An arginine near the end of a helix, held between two antibody tyrosines, marks the starting binding site on this target, a bacterial helix-turn-helix domain-containing protein. The binder is an antibody Fv. All structures and binding outcomes here are computed by a predictive model, and none is measured experimentally.

Target sequence: EEEAVTLRSLRRRAGVLMREAAEALGVGTSTYCDVETRRQRLPKRWIPILSERFGVTSDDLHRLPDERSPKKEGGGAPE

Starting Fv: VH: EVQLVQSGAEVKKPGASVKVSCKASGFTSTAYPTHWVRQRPGQGLEWIGWIWSSNGRTMFDPKFQGKARITVDASISTAYLELSRLRSDDTAVYYCSRSMLKYWGQGTLVTVSS VL: AVVMTQTPLSLPVTLGQPASISCKSSQSLLYGGVRLSFNWFQQRPGQSPKRLIYLISKRDSGVPDRFSGSGSGTDFTLKISRVEAEDLGVYYCWQLMYGQATFGQGTKLEIK

The two are predicted to dock like this:
């Protein structure tokens, strides 16, 4: 059995808060949260920054599942 | 051009405290942690901890918890490492670093001797 | 905490010959098939450390292509295809996990 890896789990493993990730990207925390919860796709321009800040290869970030979540009732991820 | 410039060498007696500064210039963002690293004479690199400049959040190697304090004055782009209750084996060069250790300060020698 | 163990701790070399340095981590740096960041640093005598390799295998700008990094999981390797005099110094591996970092003990590359 394999544990699914998400942008959230990679961020948490790096010890980075959502507001810190958003700050590094130059976006609002809600904008980052939409991507982390897959309400929006991961923009390509974010990948070099997230690769550096989360300590994950760029290739592996490109391969994360990025299908948009159909479930959506607001609510950001907890910090 | 990015630069990290540290304060000058210090000589301290056992039991004293020291505060080393690291001034950043040329960086376009404060959203990078500043790391502190120790190197005792003839020995390897030891990670001490980091500080996230914009919010002051810190992380430490457990062996430095309670010994080291890391702070930042964002208005002058300067991070600080403070060491308390100095012992002779705290004698070392202390480096600051940013951007996942891509950029390094020149190092600050702290000598603790009686 | 993650322990990074380098071998050898001292590596005598002949200029022009290859060199290889091993680093083993006490925990896997492979998380659900994703390779976590692992870096190599060089410290020449009297200088600040310099990052050579980031993200396991990517050379920093200005690093000669005789340096290469590889590995996955717990086993990582830095290779120098042809050692030059400027390569002498100490090499460190490094990782960051859960916001905490550790260095290996260092490998001193010196003339045989």
């Amino acid at each position: 059995e394999e544990e699914a890896v998400t942008l959230r789990s990679l961020r948490r493993r790096a010890g980075v808060l959502m507001r810190e990730a958003a700050e590094a990207l130059g976006v609002g925390t809600s904008t980052y949260c939409d991507v982390e919860t897959r309400r929006q796709r991961l923009p390509k321009r974010w990948i070099p920054i997230l690769s550096e800040r989360f300590g994950v290869t760029s290739d592996d970030l490109h391969r994360l599942p990025d299908e948009r979540s159909p479930k959506k009732e607001g609510g950001g991820a907890p910090e | 051009e990015v630069q990290l410039v540290q304060s000058g060498a210090e000589v301290k007696k056992p039991g004293a405290s020291v505060k080393v500064s690291c001034k950043a210039s040329g960086f376009t963002s404060t959203a990078y942690p500043t790391h502190w690293v120790r190197q005792r004479p003839g020995q390897g690199l030891e990670w001490i901890g980091w500080i996230w400049s914009s919010n002051g959040r810190t992380m430490f190697d457990p062996k430095f918890q309670g010994k080291a304090r890391i702070t930042v004055d964002a208005s002058i782009s300067t991070a600080y490492l403070e060491l308390s209750r100095l012992r002779s084996d705290d004698t070392a060069v202390y480096y600051c670093s940013r951007s996942m250790l891509k950029y390094w300060g020149q190092g600050t020698l702290v000598t603790v001797s009686s | 905490a993650v322990v990074m163990t380098q071998t050898p701790l001292s590596l005598p070399v002949t200029l022009g010959q290859p060199a290889s340095i091993s680093c083993k981590s006490s925990q896997s740096l492979l998380y659900g098939g994703v390779r976590l960041s692992f870096n190599w640093f060089q410290q020449r005598p009297g200088q600040s450390p310099k990052r050579l390799i980031y993200l396991i295998s990517k050379r920093d700008s200005g690093v000669p292509d005789r340096f290469s990094g590889s590995g996955s999981g717990t086993d990582f390797t830095l290779k120098i295809s042809r050692v030059e005099a400027e390569d002498l110094g100490v090499y460190y591996c490094w990782q960051l996990m859960y916001g905490q970092a550790t260095f290996g003990q260092g490998t001193k590359l010196e003339i045989k």

Numbering runs sequentially along each chain, following no antibody scheme. Binder residues are labelled heavy or light, and unlabelled residues belong to the target. Each step mutates the reference, the best design so far, and is compared with it.

Heavy p.Tyr32Phe with heavy p.Arg57Leu ranks lower than the starting design. Heavy Arg57 forms a salt bridge with Glu20, hydrogen-bonds to the Gly15 backbone and lies against Leu17, whereas leucine merely rests on Glu20. The pose shifts, and the ring at heavy 32 leaves Arg53 for Pro48 and Ile49. The lost polar bonds are a plausible cause, though neither mutation is tested alone.

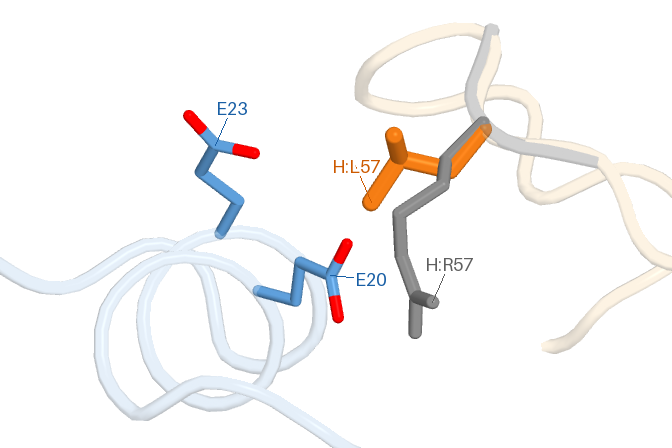
Heavy p.Arg57Leu near Glu20 and Glu23, with the old binder overlaid on the new pose (old side chain gray, new orange, target blue). The close-ups each come from a single predicted structure, whose polar contacts are dashed; the description keeps to bonds found in a majority of the models.

Light p.Gly99Arg leaves the ranking about level and is not kept. A backbone hydrogen bond with Ala14 gives way to packing against Gly15, apparently an even trade.

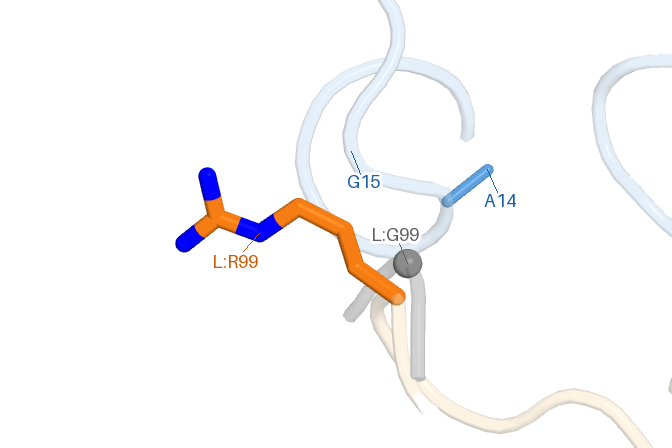
Light p.Gly99Arg beside Ala14 and Gly15.

Heavy p.Ser54Asn with heavy p.Arg57Trp is computed to be strongly unfavorable. The variant cannot be placed reliably, so its contacts are unknown. In the reference, heavy Ser54 bonds to Glu23 and heavy Arg57 pairs with Glu20, a charge pairing that tryptophan cannot supply.

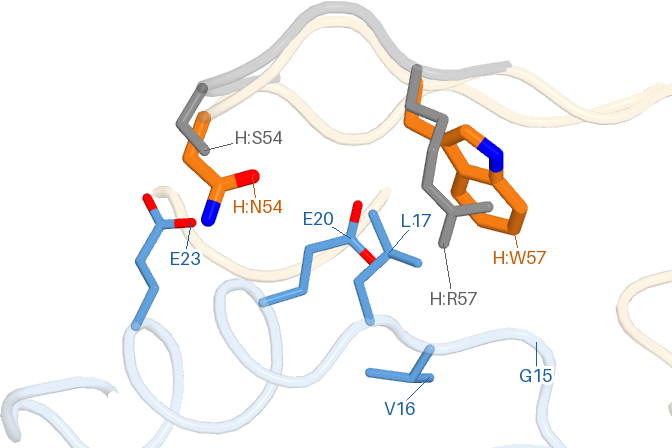
Heavy p.Ser54Asn and p.Arg57Trp, overlaid on the earlier pose near Glu20 and Glu23.

Heavy p.Trp52Tyr, heavy p.Arg57Asn and light p.Leu55Phe together come out far behind in the prediction. Heavy 52 exchanges Glu20 and Glu23 for Arg53, and the short, neutral heavy Asn57 only grazes those glutamates. Heavy Ser54 also loses its bond to Glu23. Light Phe55 gains packing against Thr57 and Ser58, which seemingly cannot offset these losses.

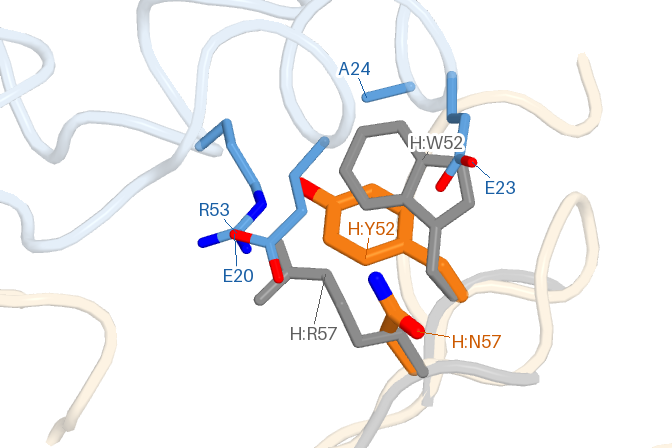
Heavy p.Trp52Tyr and p.Arg57Asn near Glu20, Glu23 and Arg53, with the old binder overlaid.

Light p.Leu55His ranks higher and becomes the reference. The leucine only brushes Ser51, Val56 and Thr57, while histidine settles against Ser51 and Thr57. A flat, polar ring probably suits these hydroxyl-bearing neighbors better than a branched hydrocarbon.

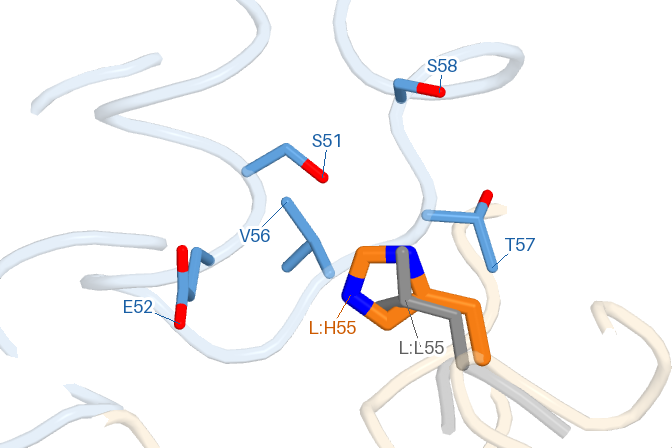
Light p.Leu55His beside Ser51, Val56 and Thr57.

Heavy p.Asn55Ser is predicted to bind more weakly. Both side chains hydrogen-bond to Glu20, so the contacts leave the difference unexplained.

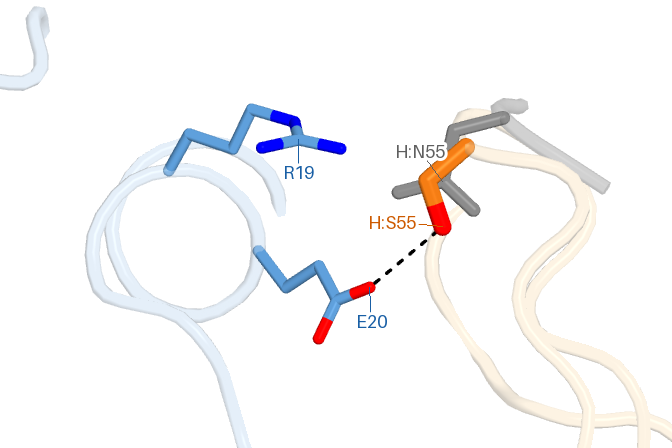
Heavy p.Asn55Ser near Arg19 and Glu20.

The light-chain trio p.Val34Lys, p.His55Asn and p.Lys58Ser ranks far lower, and no reliable pose emerges. Light Val34 normally sits against Val5, Val56 and Asp60, a partly hydrophobic patch that may accommodate lysine poorly. The ring of light His55 is also removed, while light Lys58 has only a glancing contact with Ser58 to lose.

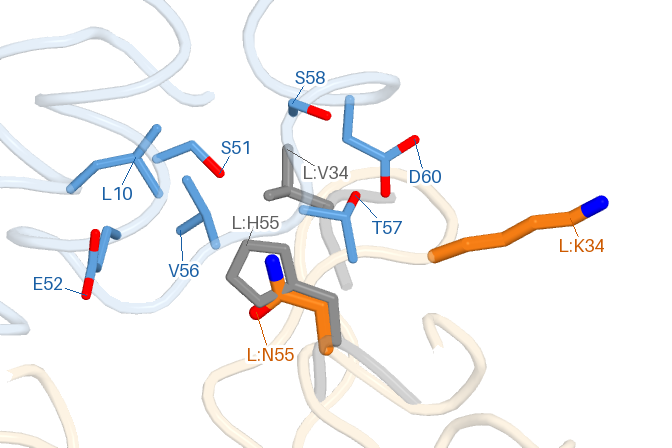
Light p.Val34Lys and p.His55Asn, overlaid on the earlier pose near Ser51, Val56 and Asp60.

Light p.Tyr98Asp is computed to be roughly neutral, and the reference stands. The tyrosine lies against Arg13 and hydrogen-bonds to it; aspartate substitutes a salt bridge and preserves the bond between their backbones. Charge pairing appears to compensate for the ring, although contacts around Thr57 also rearrange.

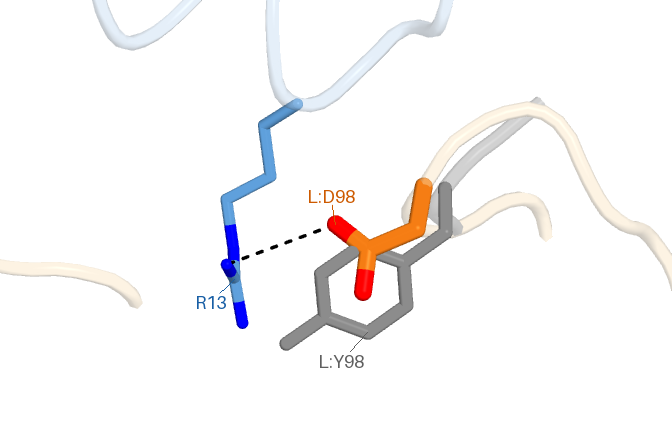
Light p.Tyr98Asp beside Arg13.

Combining heavy p.Trp52Tyr, heavy p.Arg57Tyr and light p.Tyr31Phe gives much weaker predicted binding. The pose shifts: heavy Tyr52 meets Ile49, and heavy Tyr57 contacts Glu23, Ala24 and Arg53 instead of Gly15, Leu17 and Glu20. Light Phe31 still touches Ser9, Leu10 and Arg13, but loses Val5 and lacks the hydroxyl to bond with Ser9. Either chain could account for the decline.

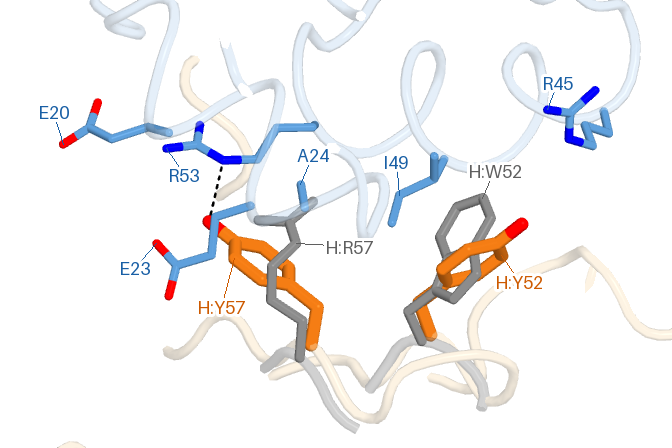
Heavy p.Trp52Tyr and p.Arg57Tyr near Glu23, Ile49 and Arg53, with the old binder overlaid.

In the heavy chain, p.Pro33Glu, p.Trp52Val and p.Arg57Lys jointly rank far lower. Heavy Glu33 trades proline's packing against Arg53 for a negative charge close to Glu52, and the small heavy Val52 loses Glu20 and scarcely reaches Arg53. Heavy Lys57 keeps the Gly15 bond but neither the salt bridge nor the Leu17 contact, suggesting that positive charge alone may not replace arginine.

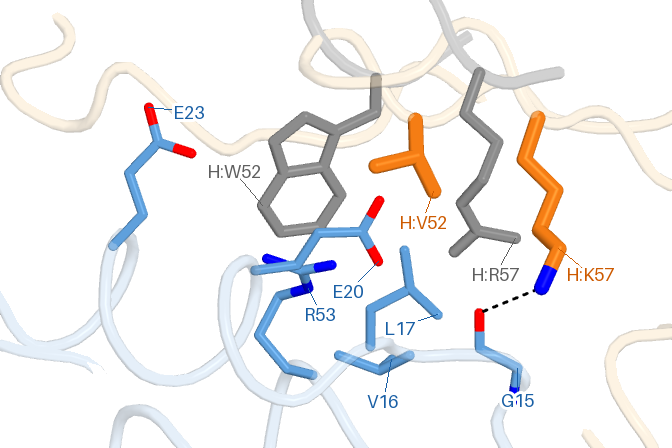
Heavy p.Trp52Val and p.Arg57Lys near Gly15, Leu17 and Glu20.

Light p.Tyr98Gln comes out behind in the prediction. Glutamine retains the backbone bond and packing with Arg13 but loses tyrosine's additional hydrogen bond. Since aspartate is tolerated, this position seems to need a second polar link to Arg13 more than an aromatic ring.

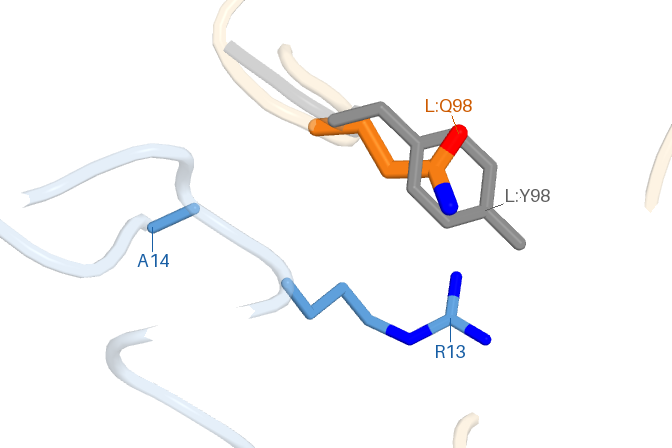
Light p.Tyr98Gln beside Arg13 and Ala14.

Light p.Gly33Ile is computed to be unfavorable. Glycine hardly contacts Asp60, and isoleucine only skims Asp60 and Arg63. These contacts explain little; perhaps the loop needs glycine's backbone freedom.

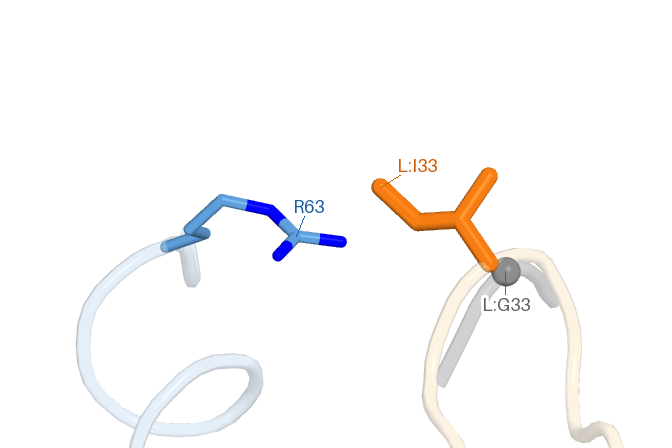
Light p.Gly33Ile near Arg63.

Heavy p.Thr30Asn with light p.Gly99Arg comes out ahead in the prediction, and both are carried forward. Light Gly99, only loosely in contact in this reference, becomes an arginine that hydrogen-bonds to the backbones of Ala14 and Gly15. Heavy 30 makes no steady contact before or after. Elsewhere, heavy His35 gains a bond to Glu52 as heavy Ser54 loses Glu23. The arginine alone is neutral in the starting design, so its value may depend on context.

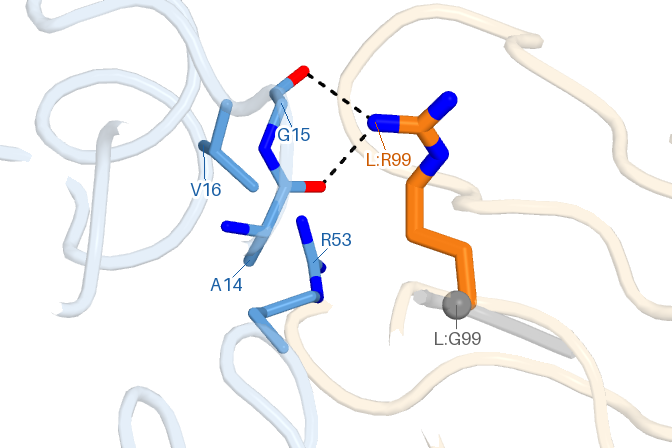
Light p.Gly99Arg near Ala14 and Gly15, with the old binder overlaid.

The step joining heavy p.Pro33Lys, heavy p.Asn55Ser and light p.Leu96Asn yields a design predicted to bind more tightly, which becomes the reference. Heavy 33 exchanges packing against Glu52 and Arg53 for a hydrogen bond to the Ala14 backbone; carbonyls at a helix end are natural partners for lysine. Light 96 leaves Gly55 and bonds to Arg13 through its own backbone. Heavy Ser55 both bonds to and rests against Glu20, but it ranks lower when tried alone and may simply be carried by its companions.

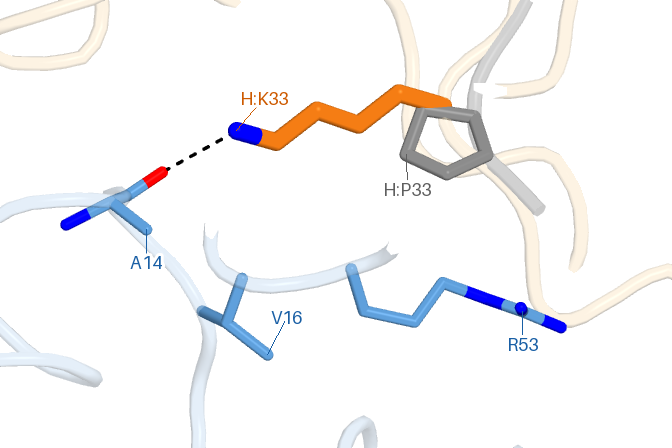
Heavy p.Pro33Lys near Ala14, Val16 and Arg53, with the old binder overlaid.

Heavy p.Ser99Leu with light p.Leu36Val ranks about the same and is not adopted. Heavy 99 still lies against Glu52 and light 36 against Arg13, suggesting some latitude in side-chain size.

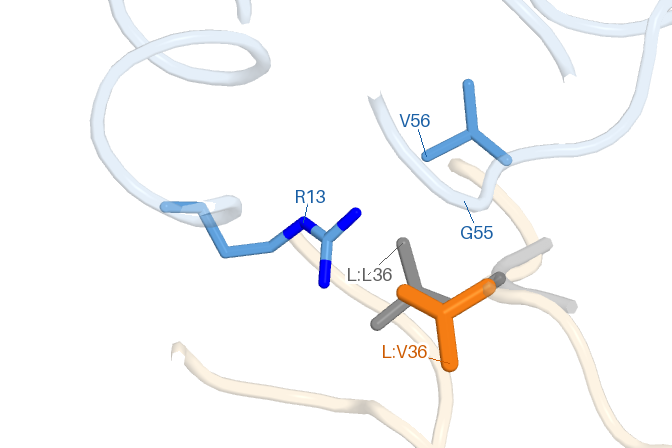
Light p.Leu36Val near Arg13, Gly55 and Val56.

Heavy p.Ser55Asp with light p.Ser37Thr is computed to be highly unfavorable. The aspartate gains a salt bridge with Arg19 but replaces a hydrogen bond to Glu20 with likely repulsion. Light Thr37 preserves serine's Gly55 contacts and adds a bond to the Val56 backbone. The charge clash is thus the likelier cause, though crowding by threonine cannot be excluded.

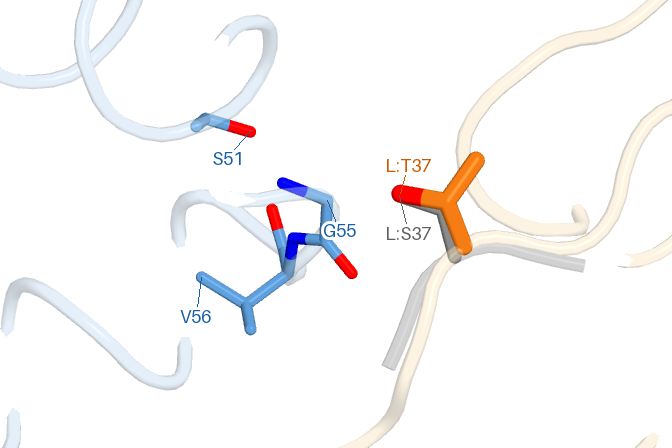
Light p.Ser37Thr beside Ser51, Gly55 and Val56.

Heavy p.Ser54His with light p.Ser37Leu falls far behind in the prediction. Each mutation gives up a serine hydrogen bond: heavy His54 only leans on Glu23, and light Leu37, while adding contact with Val56, loses the side-chain bond to Gly55. Heavy Lys33 also releases Ala14. Extra bulk appears a poor substitute for these small hydrogen-bond donors.

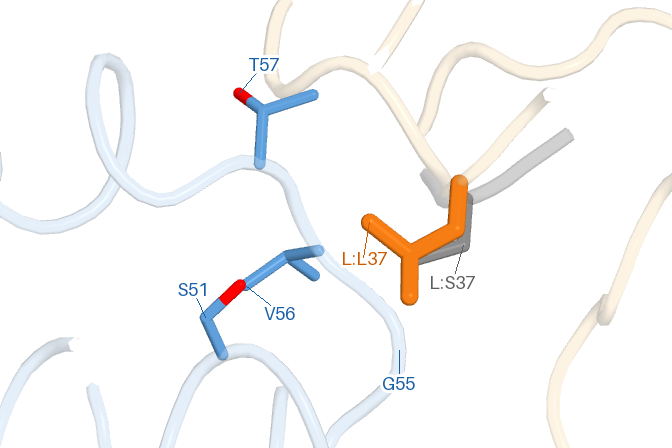
Light p.Ser37Leu beside Gly55, Val56 and Thr57.

The best design carries heavy p.Thr30Asn, p.Pro33Lys and p.Asn55Ser, together with light p.Leu55His, p.Leu96Asn and p.Gly99Arg. It ranks far higher than the start, and its interface is predicted with confidence.

Final Fv: VH: EVQLVQSGAEVKKPGASVKVSCKASGFTSNAYKTHWVRQRPGQGLEWIGWIWSSSGRTMFDPKFQGKARITVDASISTAYLELSRLRSDDTAVYYCSRSMLKYWGQGTLVTVSS VL: AVVMTQTPLSLPVTLGQPASISCKSSQSLLYGGVRLSFNWFQQRPGQSPKRLIYHISKRDSGVPDRFSGSGSGTDFTLKISRVEAEDLGVYYCWQNMYRQATFGQGTKLEIK

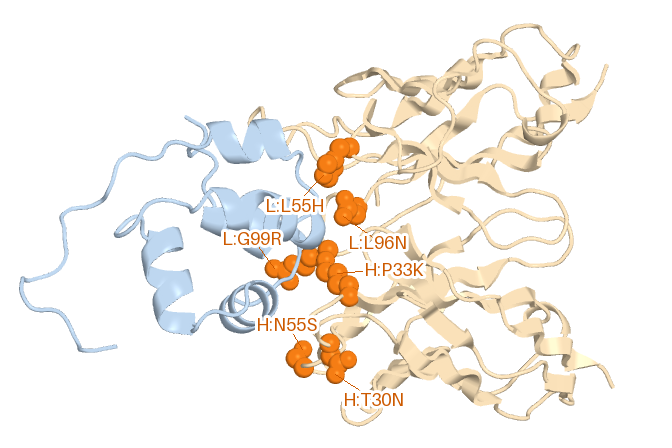
The final complex, with the target pale blue, the binder pale orange and side chains changed from the start as orange spheres.

Against this target, the predictions favor hydrogen-bond donors facing the acidic helix and the exposed backbone nearby. Heavy Arg57 spans Gly15, Leu17 and Glu20, supported by the large ring of heavy Trp52 and small, neutral donors at heavy 54 and 55. Every variant lacking that arginine ranks lower, although each carries other mutations too. Heavy Lys33 and light Arg99, both adopted in combinations, offer long, basic side chains to the backbone from Arg12 to Gly15.

Elsewhere on the light chain, the favored arrangement has tyrosine at 31 and valine at 34 over the Val5 patch, arginine at 35 paired with Asp60, serine at 37 against Gly55, and histidine at 55 beside Ser51 and Thr57. Light 98 does best with tyrosine or aspartate when tested, although it is not among the final contacts. The predictions argue against acidic side chains near Glu20 or Glu52, bulk in place of light Gly33, and trading established hydrogen bonds for packing alone.